# A nanobody against the helical face of an HPr family protein

The surface covered by this nanobody was a mostly helical face of an HPr family phosphocarrier protein from Bacillaceae. It combined nonpolar and aromatic side chains with a pair of serines and a group of arginines.

Target sequence: MILSQIIVNIPRGLQARNTCRLYVIASSFECNIHIIYKGITCEMDLMDIMNLNVLERDELTLVANGKDEKDAISTLKKFLSEGKFSFNNN

Starting nanobody sequence: QVQLVESGGGVVQPGRSLRLSCAASGSIDSILRMGWYRQAPGKQRELVASILVEYGVPNYADSVKGRFTISRDNSKNTMYLQMNSLKPEDTAVYYCYAESDDGDDEYSLALYLYWGQGTQVTVSS

Predicted starting complex, target first:
């Protein structure tokens, strides 16, 4: 089991489209993944994550437990901290 | 809109290999994940393998782990499924699929599923 505290650094935080992207990424791993945000534990469910109302620059904790927990945390951290899911023109 | 075209199916003996291809066209920059489902006669469609497009992270059904390998060629927008050590229980129609947000409005929760027409894989002795 891995717990990782992450500062969300994607425009508009975990709103609609970003939540869909988070869900797609998380569902690609076999391990169990959930979010802890402001004391609320949230499973990887699209509407439940939306209802957390996670904003840009908020802190959350990712919890991953399973065979691929390291890869899951690494990939989700890249998404949440770097916002990469489109071509990067930098 | 995304269009998917599969190829590479066929009839082979147990223990042999096949390589499936899936070419994507259209709004491909909005594709989040691609992969294959399969459906044997009288059974429900089941996930075989998927890959996160941006990150290259694969996922496999337990029944194919160690035998099948999913990969992508970014330059050709083509996804491959290398199927080694084929067994009779791998006999099915294999469908390429893609999950996309279609470049929808950033406030949309919509995810769209696109399917190819399917390619038959038959493993028989």
């Amino acid at each position: 089991m891995i717990l990782s505290q992450i500062i969300v650094n994607i425009p508009r935080g975990l709103q609609a489209r970003n939540t869909c992207r988070l869900y797609v990424i998380a569902s690609s791993f076999e391990c169990n993944i959930h979010i802890i945000y402001k004391g609320i534990t949230c499973e990887m469910d699209l509407m439940d994550i939306m209802n957390l109302n996670v904003l840009e620059r908020d802190e959350l904790t990712l919890v991953a437990n399973g065979k691929d927990e390291k890869d899951a945390i690494s990939t989700l951290k890249k998404f949440l901290s770097e916002g990469k899911f489109s071509f990067n023109n930098n | 809109q995304v269009q998917l075209v599969e190829s590479g199916g066929g009839v082979v003996q147990p223990g042999r290999s096949l390589r499936l291809s899936c070419a994507a066209s259209g709004s491909i920059d909005s594709i989040l994940r691609m992969g294959w489902y399969r459906q044997a006669p009288g059974k429900q469609r089941e996930l075989v393998a998927s890959i996160l497009v941006e990150y290259g992270v694969p996922n496999y059904a337990d029944s194919v782990k160690g035998r099948f390998t999913i990969s992508r060629d970014n330059s050709k927008n083509t996804m491959y499924l290398q199927m080694n050590s084929l067994k009779p229980e791998d006999t099915a129609v294999y469908y390429c699929y893609a999950e996309s947000d279609d470049g929808d409005d950033e406030y949309s929760l919509a995810l769209y599923l696109y399917w190819g027409q399917g390619t038959q894989v038959t493993v028989s002795s």

Nothing was measured in a lab: the structures and the call on each effect were all computed predictions. At each step, a script made replacements in the parent sequence, meaning the best design up to that point, and the variant was compared with that parent. Residue numbers run sequentially along each chain and follow no antibody scheme.

## CDR2 and its surroundings

Step 1 made the replacement Y55V in CDR2. The binder's tyrosine had rested against target I25, T75, F79 and F85 and formed a hydrogen bond to the backbone of target K84. The call for Y55V was that predicted binding went sharply down, and the parent sequence was kept. The variant could not be placed reliably on the target. Valine is nonpolar, but it was probably too short to cover the patch spanned by the ring.

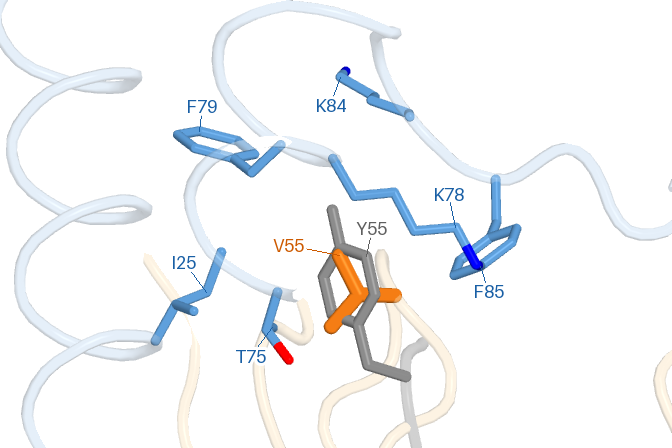
Y55V beside target I25, T75, K78, F79, K84 and F85, with the old side chain in gray, the new one in orange and target residues in blue. Each close-up shows one of several predicted models, with close polar atoms joined by dashes; only those that persist from model to model count as bonds in the text.

Step 2 tried Y55D, putting a small acidic side chain where the ring had met target I25, F79 and their neighbors. Looking at Y55D, the predicted binding verdict was unfavorable, and it was dropped. No dependable binding geometry emerged. A carboxylate gives up water reluctantly, which likely made it a poor partner for this largely nonpolar patch.

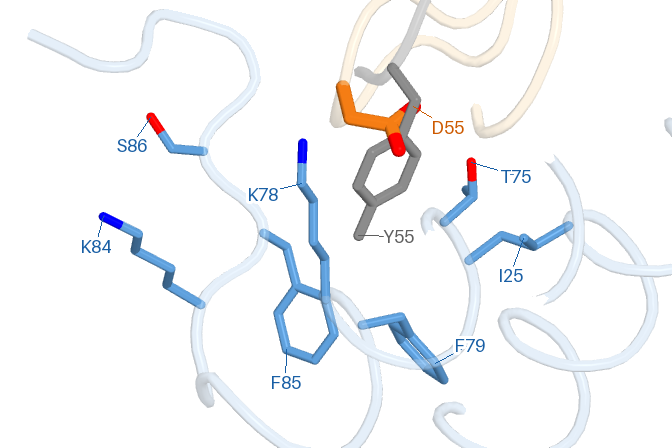
Y55D with target I25, T75, K78, F79 and K84 to S86.

Step 3 paired L52F in CDR2 with D104Y in CDR3. The leucine had sat against target V24, I25 and S28, while the aspartate had only grazed target R17. Put simply, the pair was predicted to make the binder stick much less tightly, and neither replacement was kept. The modelled complex was too uncertain to read. Phenylalanine may have crowded the target helix, but its effect could not be separated from that of D104Y.

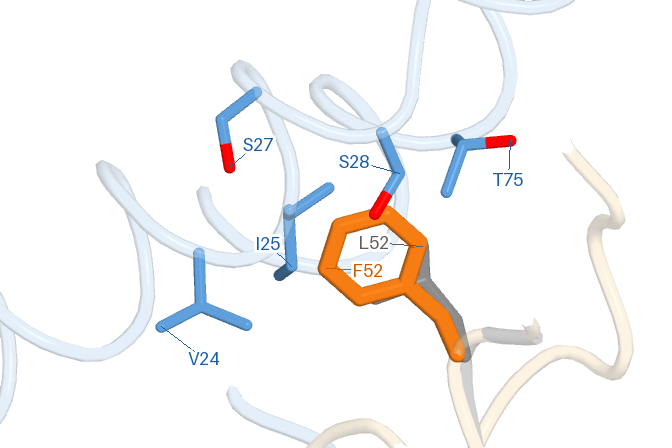
L52F laid onto the earlier design's pose, with target V24, I25, S27, S28 and T75.

Step 4 combined L52R with Y107N. Binder L52 had touched target V24, I25 and S28, and binder Y107 in CDR3 had lain against target R12. In summary, the direction of predicted binding was downward, so the parent sequence stayed. The new side chains had no trustworthy placement. Either a charge beside nonpolar helix residues or the loss of the ring against R12 could have been responsible.

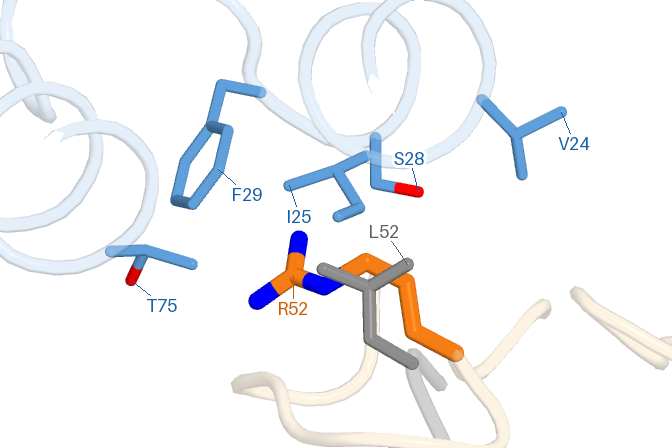
L52R near target V24, I25, S28, F29 and T75.

Step 5 made L32R in CDR1 together with L52I. Binder L32 had contacted target R21, V24 and F85, next to the stretch of helix under L52. The call for this pair was that computed binding fell steeply, and it was discarded. There was no reliable pose to inspect. An arginine facing target R21 could have been repelled, and it was the more drastic chemical change, although this step did not isolate it.

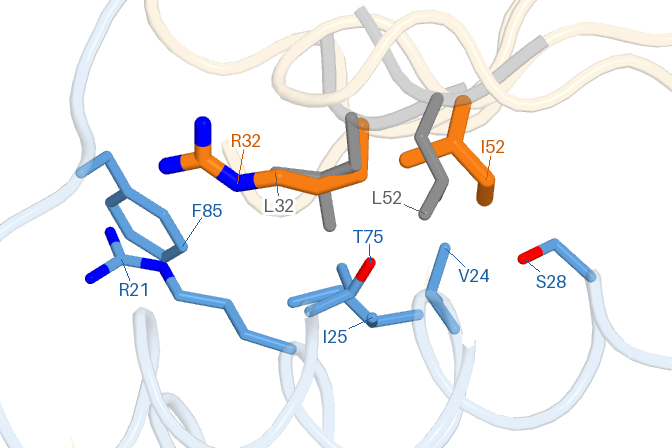
L32R and L52I with target R21, V24, I25, S28, T75 and F85.

Step 6 tried Y55W, enlarging the ring that had touched target I25, T75, F79 and F85 and bonded to the K84 backbone. For Y55W, the predicted binding verdict was neutral, and tyrosine stayed in the parent sequence. Tryptophan kept the contacts with I25, T75 and F85 but not those with F79 or K84, and binder R33 lost its hydrogen bond to the target V24 backbone. This suggested that a broad aromatic face mattered more here than the tyrosine's hydrogen bond.

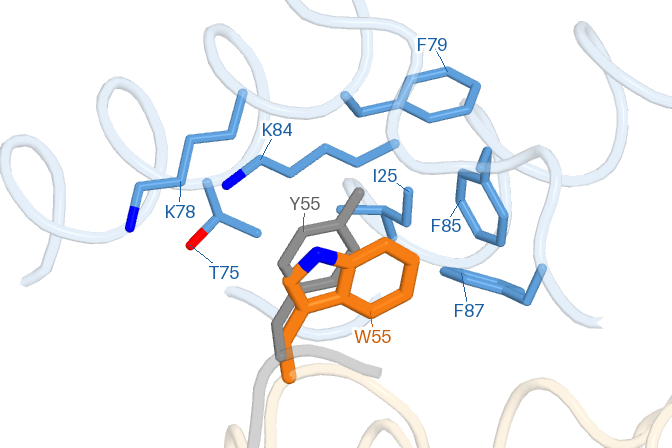
Y55W among target I25, T75, K78, F79, K84, F85 and F87.

Step 7 made Y55S, which retained a hydroxyl but removed the ring that had covered target I25, T75, F79 and F85. Put simply, Y55S was expected to loosen the binder's hold, and it was not carried forward. The prediction did not settle on a pose. Serine presumably could neither cover the patch nor reach as far toward the target K84 backbone.

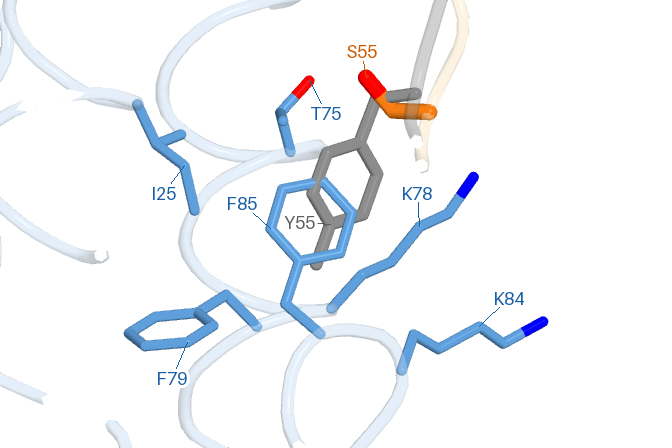
Y55S with target I25, T75, K78, F79, K84 and F85.

## The aromatic tail and the arginine patch

Step 8 introduced D29R in CDR1, where the aspartate had only brushed F87 near the target's C-terminus. In summary, predicted binding moved in neither direction, and the parent sequence was unchanged. The arginine leaned on F87, while binder D101 lost its salt bridge to target R17. Tolerance of a charge reversal suggested that position 29 was peripheral.

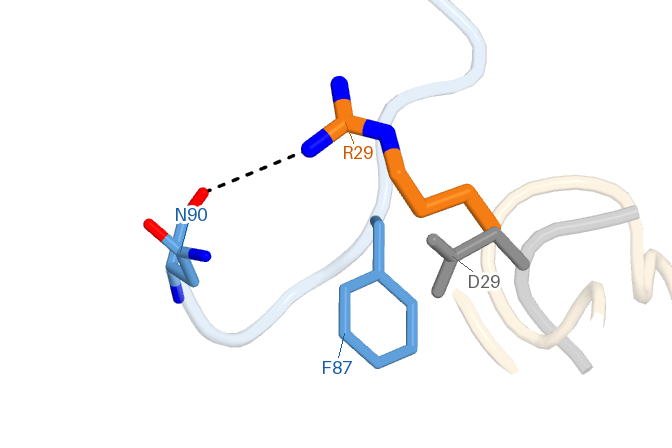
D29R with target F87 and N90.

Step 9 combined G103L and S108N in CDR3. The glycine had made marginal contact with target R17, and the serine had shared a backbone-to-backbone hydrogen bond with it. The call for these replacements was that predicted binding stayed flat, so neither was adopted.

Binder N108 lost that bond and only skimmed target A16, R17 and C20, and the salt bridge from binder D101 to R17 also disappeared. Meanwhile, the backbones of binder L103 and D102 bonded to R17, and binder L111 reached target Y23. Gains and losses along the loop may have cancelled.

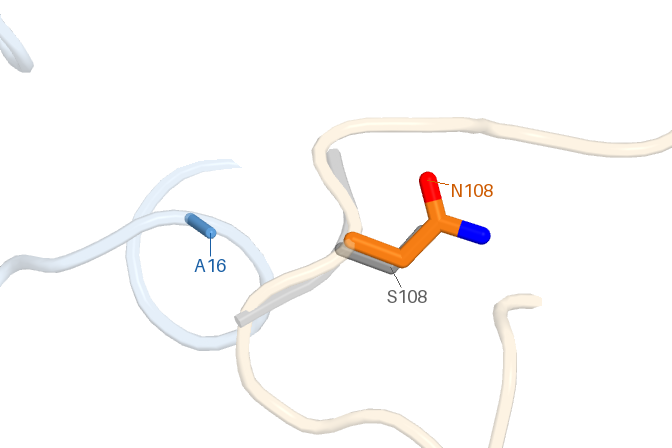
S108N beside target A16.

Step 10 made Y55R, placing a long, positively charged side chain where tyrosine had covered target I25, T75, F79 and F85. Looking at Y55R, the computed binding verdict was strongly unfavorable, and tyrosine was retained. No credible arrangement of the complex was found. Length apparently could not substitute for an aromatic ring, and nearby target K78 and K84 may have repelled the added charge.

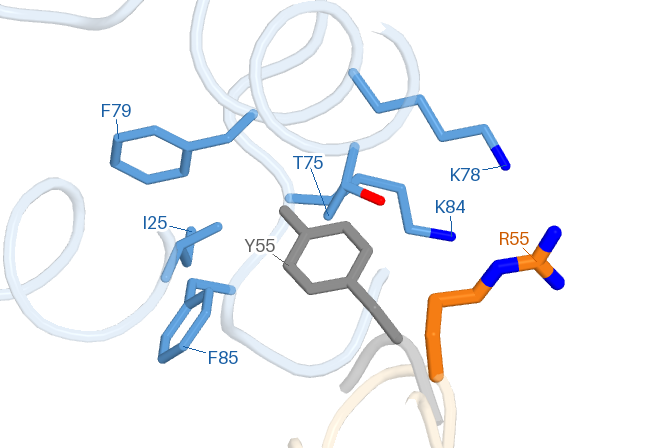
Y55R laid onto the earlier design's pose, with target I25, T75, K78, F79, K84 and F85.

Step 11 tried Y107D in CDR3, where the tyrosine had lain against target R12. Put simply, Y107D was predicted to make the binder stick more tightly, and this variant became the parent sequence. The aspartate formed a salt bridge with R12. Target R17 also gained a hydrogen bond from the binder D102 backbone and lost its salt bridge with D101. Charge pairing may have helped in this version of the loop, though the shift around R17 made it hard to credit one contact.

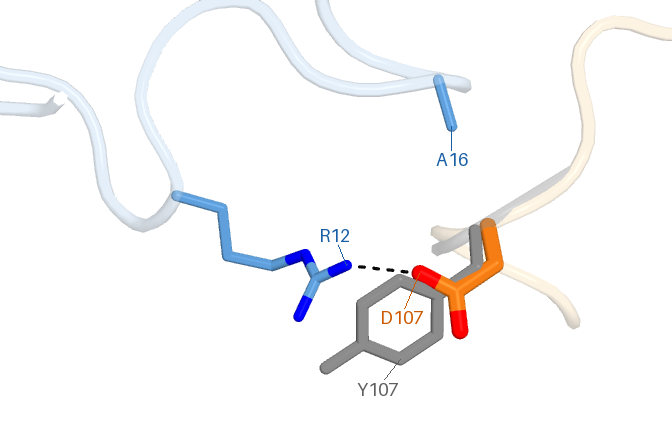
Y107D with target R12 and A16.

Step 12 paired L32W with E54R. Binder L32 had touched target R21, V24 and F85, while E54 had lain against target F85 and S86 and bonded to the S86 backbone. Summing up, predicted binding showed no clear direction, and the pair was left out.

The tryptophan contacted target R21, I25 and F79, whereas R54 found no lasting partner. Binder L52 picked up target F29, and binder Y55 lost target F85. Both replacements may have been tolerated, or the larger ring may have offset the loss at position 54.

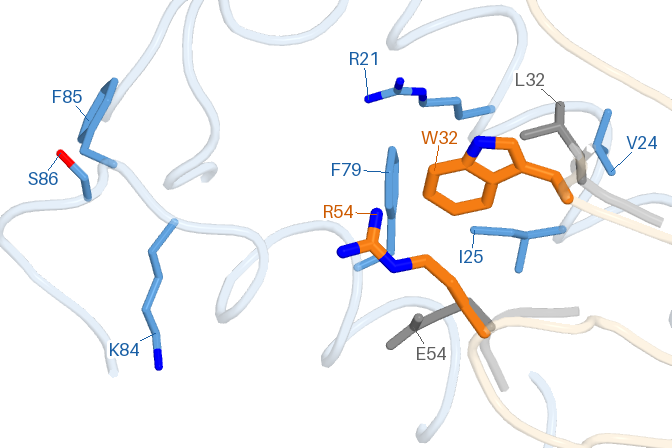
L32W and E54R with target R21, V24, I25, F79 and K84 to S86.

## CDR3 and the neighboring helix

Step 13 made E106P. The glutamate had rested against target R12 and formed a salt bridge with it, while its backbone bonded to that of target R17. The call for E106P was that predicted binding went up, and it joined Y107D in the parent sequence.

Proline kept the backbone bond and touched target N90. Elsewhere, binder L32 traded target F85 for F87, binder L52 lost target V24, and binder V53 lost target F87. Because proline restricts backbone motion, it may have held CDR3 in a suitable shape, outweighing the lost salt bridge.

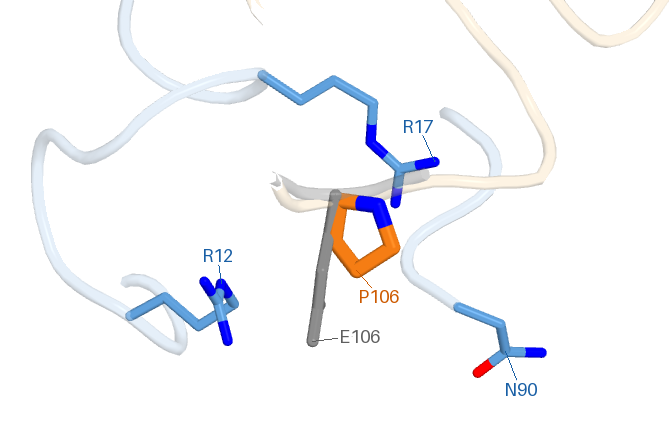
E106P with target R12, R17 and N90.

Step 14 tested L52I alone, at a leucine that by then touched target I25 and S28. For L52I, the modelled binding verdict was neutral, and leucine stayed. Isoleucine kept both contacts and added target V24. Binder Y55 regained target F85, and binder D62 no longer sat near the like-charged target E30. A similarly sized aliphatic residue therefore seemed acceptable, which pointed toward L32R as the problem in step 5, although the parent sequences differed.

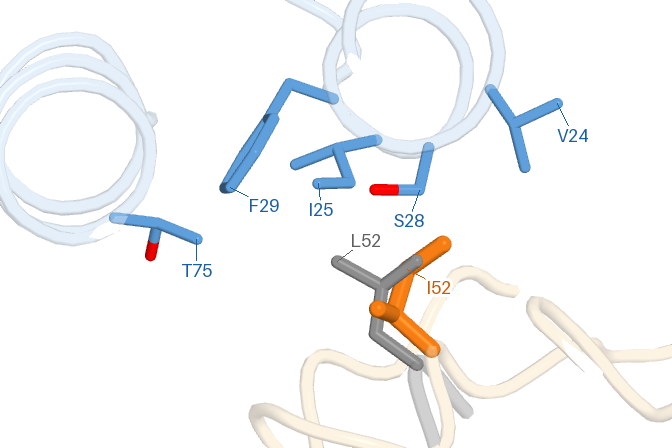
L52I with target V24, I25, S28, F29 and T75.

Step 15 made S108D, at the serine whose backbone had paired with that of target R17. Put simply, S108D was predicted to weaken the binder's hold greatly, and it was rejected. The aspartate made only glancing contact with target A16, R17 and C20. Binder L32 lost target F87 and binder E54 lost target S86, although binder L52 regained target V24 and the D101 backbone bonded to R17.

The backbone bond at position 108 had also vanished in step 9 without a net penalty, so its loss was an incomplete explanation. Another negative charge may have disturbed this acidic loop, or G103L may have compensated in the earlier variant.

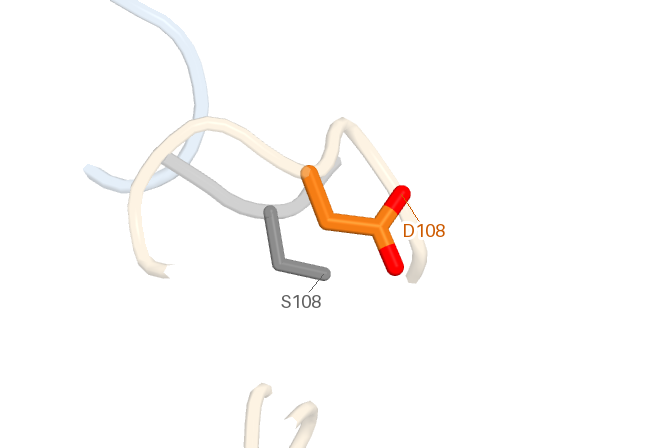
S108D, with no target residue near enough to be drawn.

Step 16 introduced L111G, removing a CDR3 side chain that had covered target C20 and V24. In summary, the direction of expected binding was downward, and leucine was kept. Glycine made no stable contact, and binder L109 also lost its hold on C20. Binder D62 was no longer close to target E30, but any relief was insufficient. Lost nonpolar packing and a more flexible loop were the likely causes.

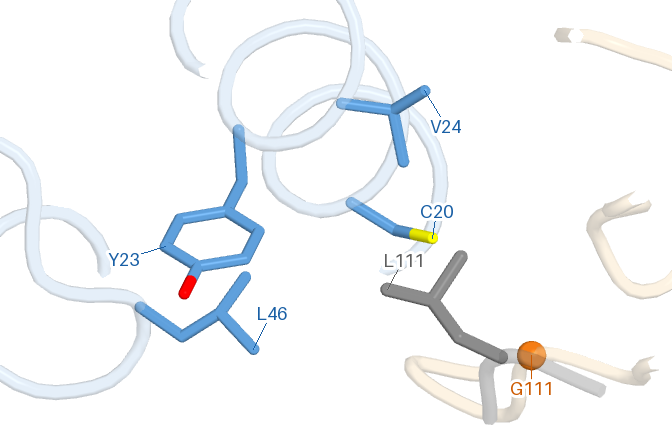
L111G with target C20, Y23, V24 and L46.

Step 17 combined D105N with D107Y, which restored the starting residue at position 107. Binder D105 had only grazed target R17, while D107 had formed the salt bridge to target R12. The call for this pair was that predicted binding rose, and both replacements entered the parent sequence.

N105 remained at the fringe of R17, and Y107 again lay against R12. These contacts did not explain the gain, particularly since the opposite replacement at 107 had been favored in step 11. Removing charge at 105 may have helped, or P106 may have changed what suited its neighbor, but neither replacement was tested alone.

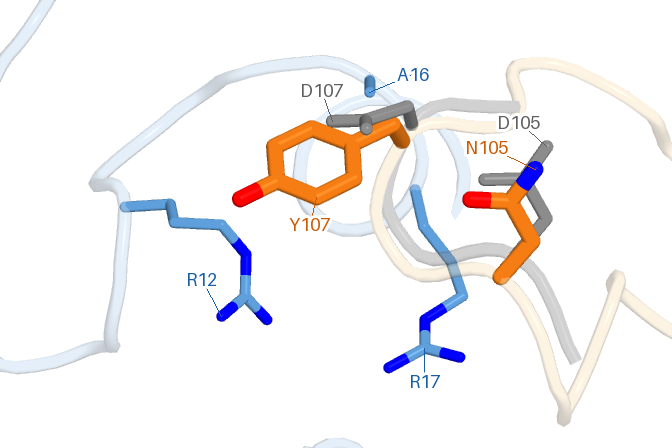
D105N and D107Y with target R12, A16 and R17.

## The whole interface

The best design overall came from step 17. It differed from the start only by D105N and E106P, yet its predicted binding was far better, and its interface was modelled with confidence.

Final nanobody sequence: QVQLVESGGGVVQPGRSLRLSCAASGSIDSILRMGWYRQAPGKQRELVASILVEYGVPNYADSVKGRFTISRDNSKNTMYLQMNSLKPEDTAVYYCYAESDDGDNPYSLALYLYWGQGTQVTVSS

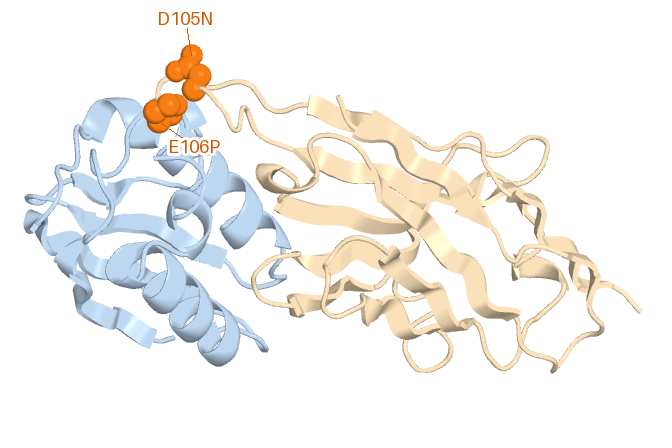
The whole final complex, with the target in pale blue, the binder in pale orange and side chains that differ from the start as orange spheres.

On the target's nonpolar surface, the predictions favored a large aromatic residue at binder position 55, against target I25, T75 and the nearby phenylalanines. Tyrosine and tryptophan both served. Leucine or isoleucine suited position 52, and leucine was preferred to glycine at 111, over target C20 and V24. Position 32 accommodated leucine or, in one paired replacement, tryptophan.

Several other contacts appeared in both the starting and final designs but were never varied. Binder R33 bonded to target S27, S28 and the V24 backbone, binder V57 touched target F29, and framework K65 paired with target E30. Binder L109 sat against target A16, C20, L46 and M50.

Near target R12 and R17, the predictions favored proline at 106 and serine at 108, both bonded through their backbones to R17, along with the combination of N105 and Y107. Acidic residues were not automatically preferred beside these arginines, and the value of aspartate at 107 remained unsettled. The replacements to avoid were small or charged residues at 55, aspartate at 108 and glycine at 111. Arginine at 32 and arginine or phenylalanine at 52 were also disfavored, on the weaker evidence of paired replacements.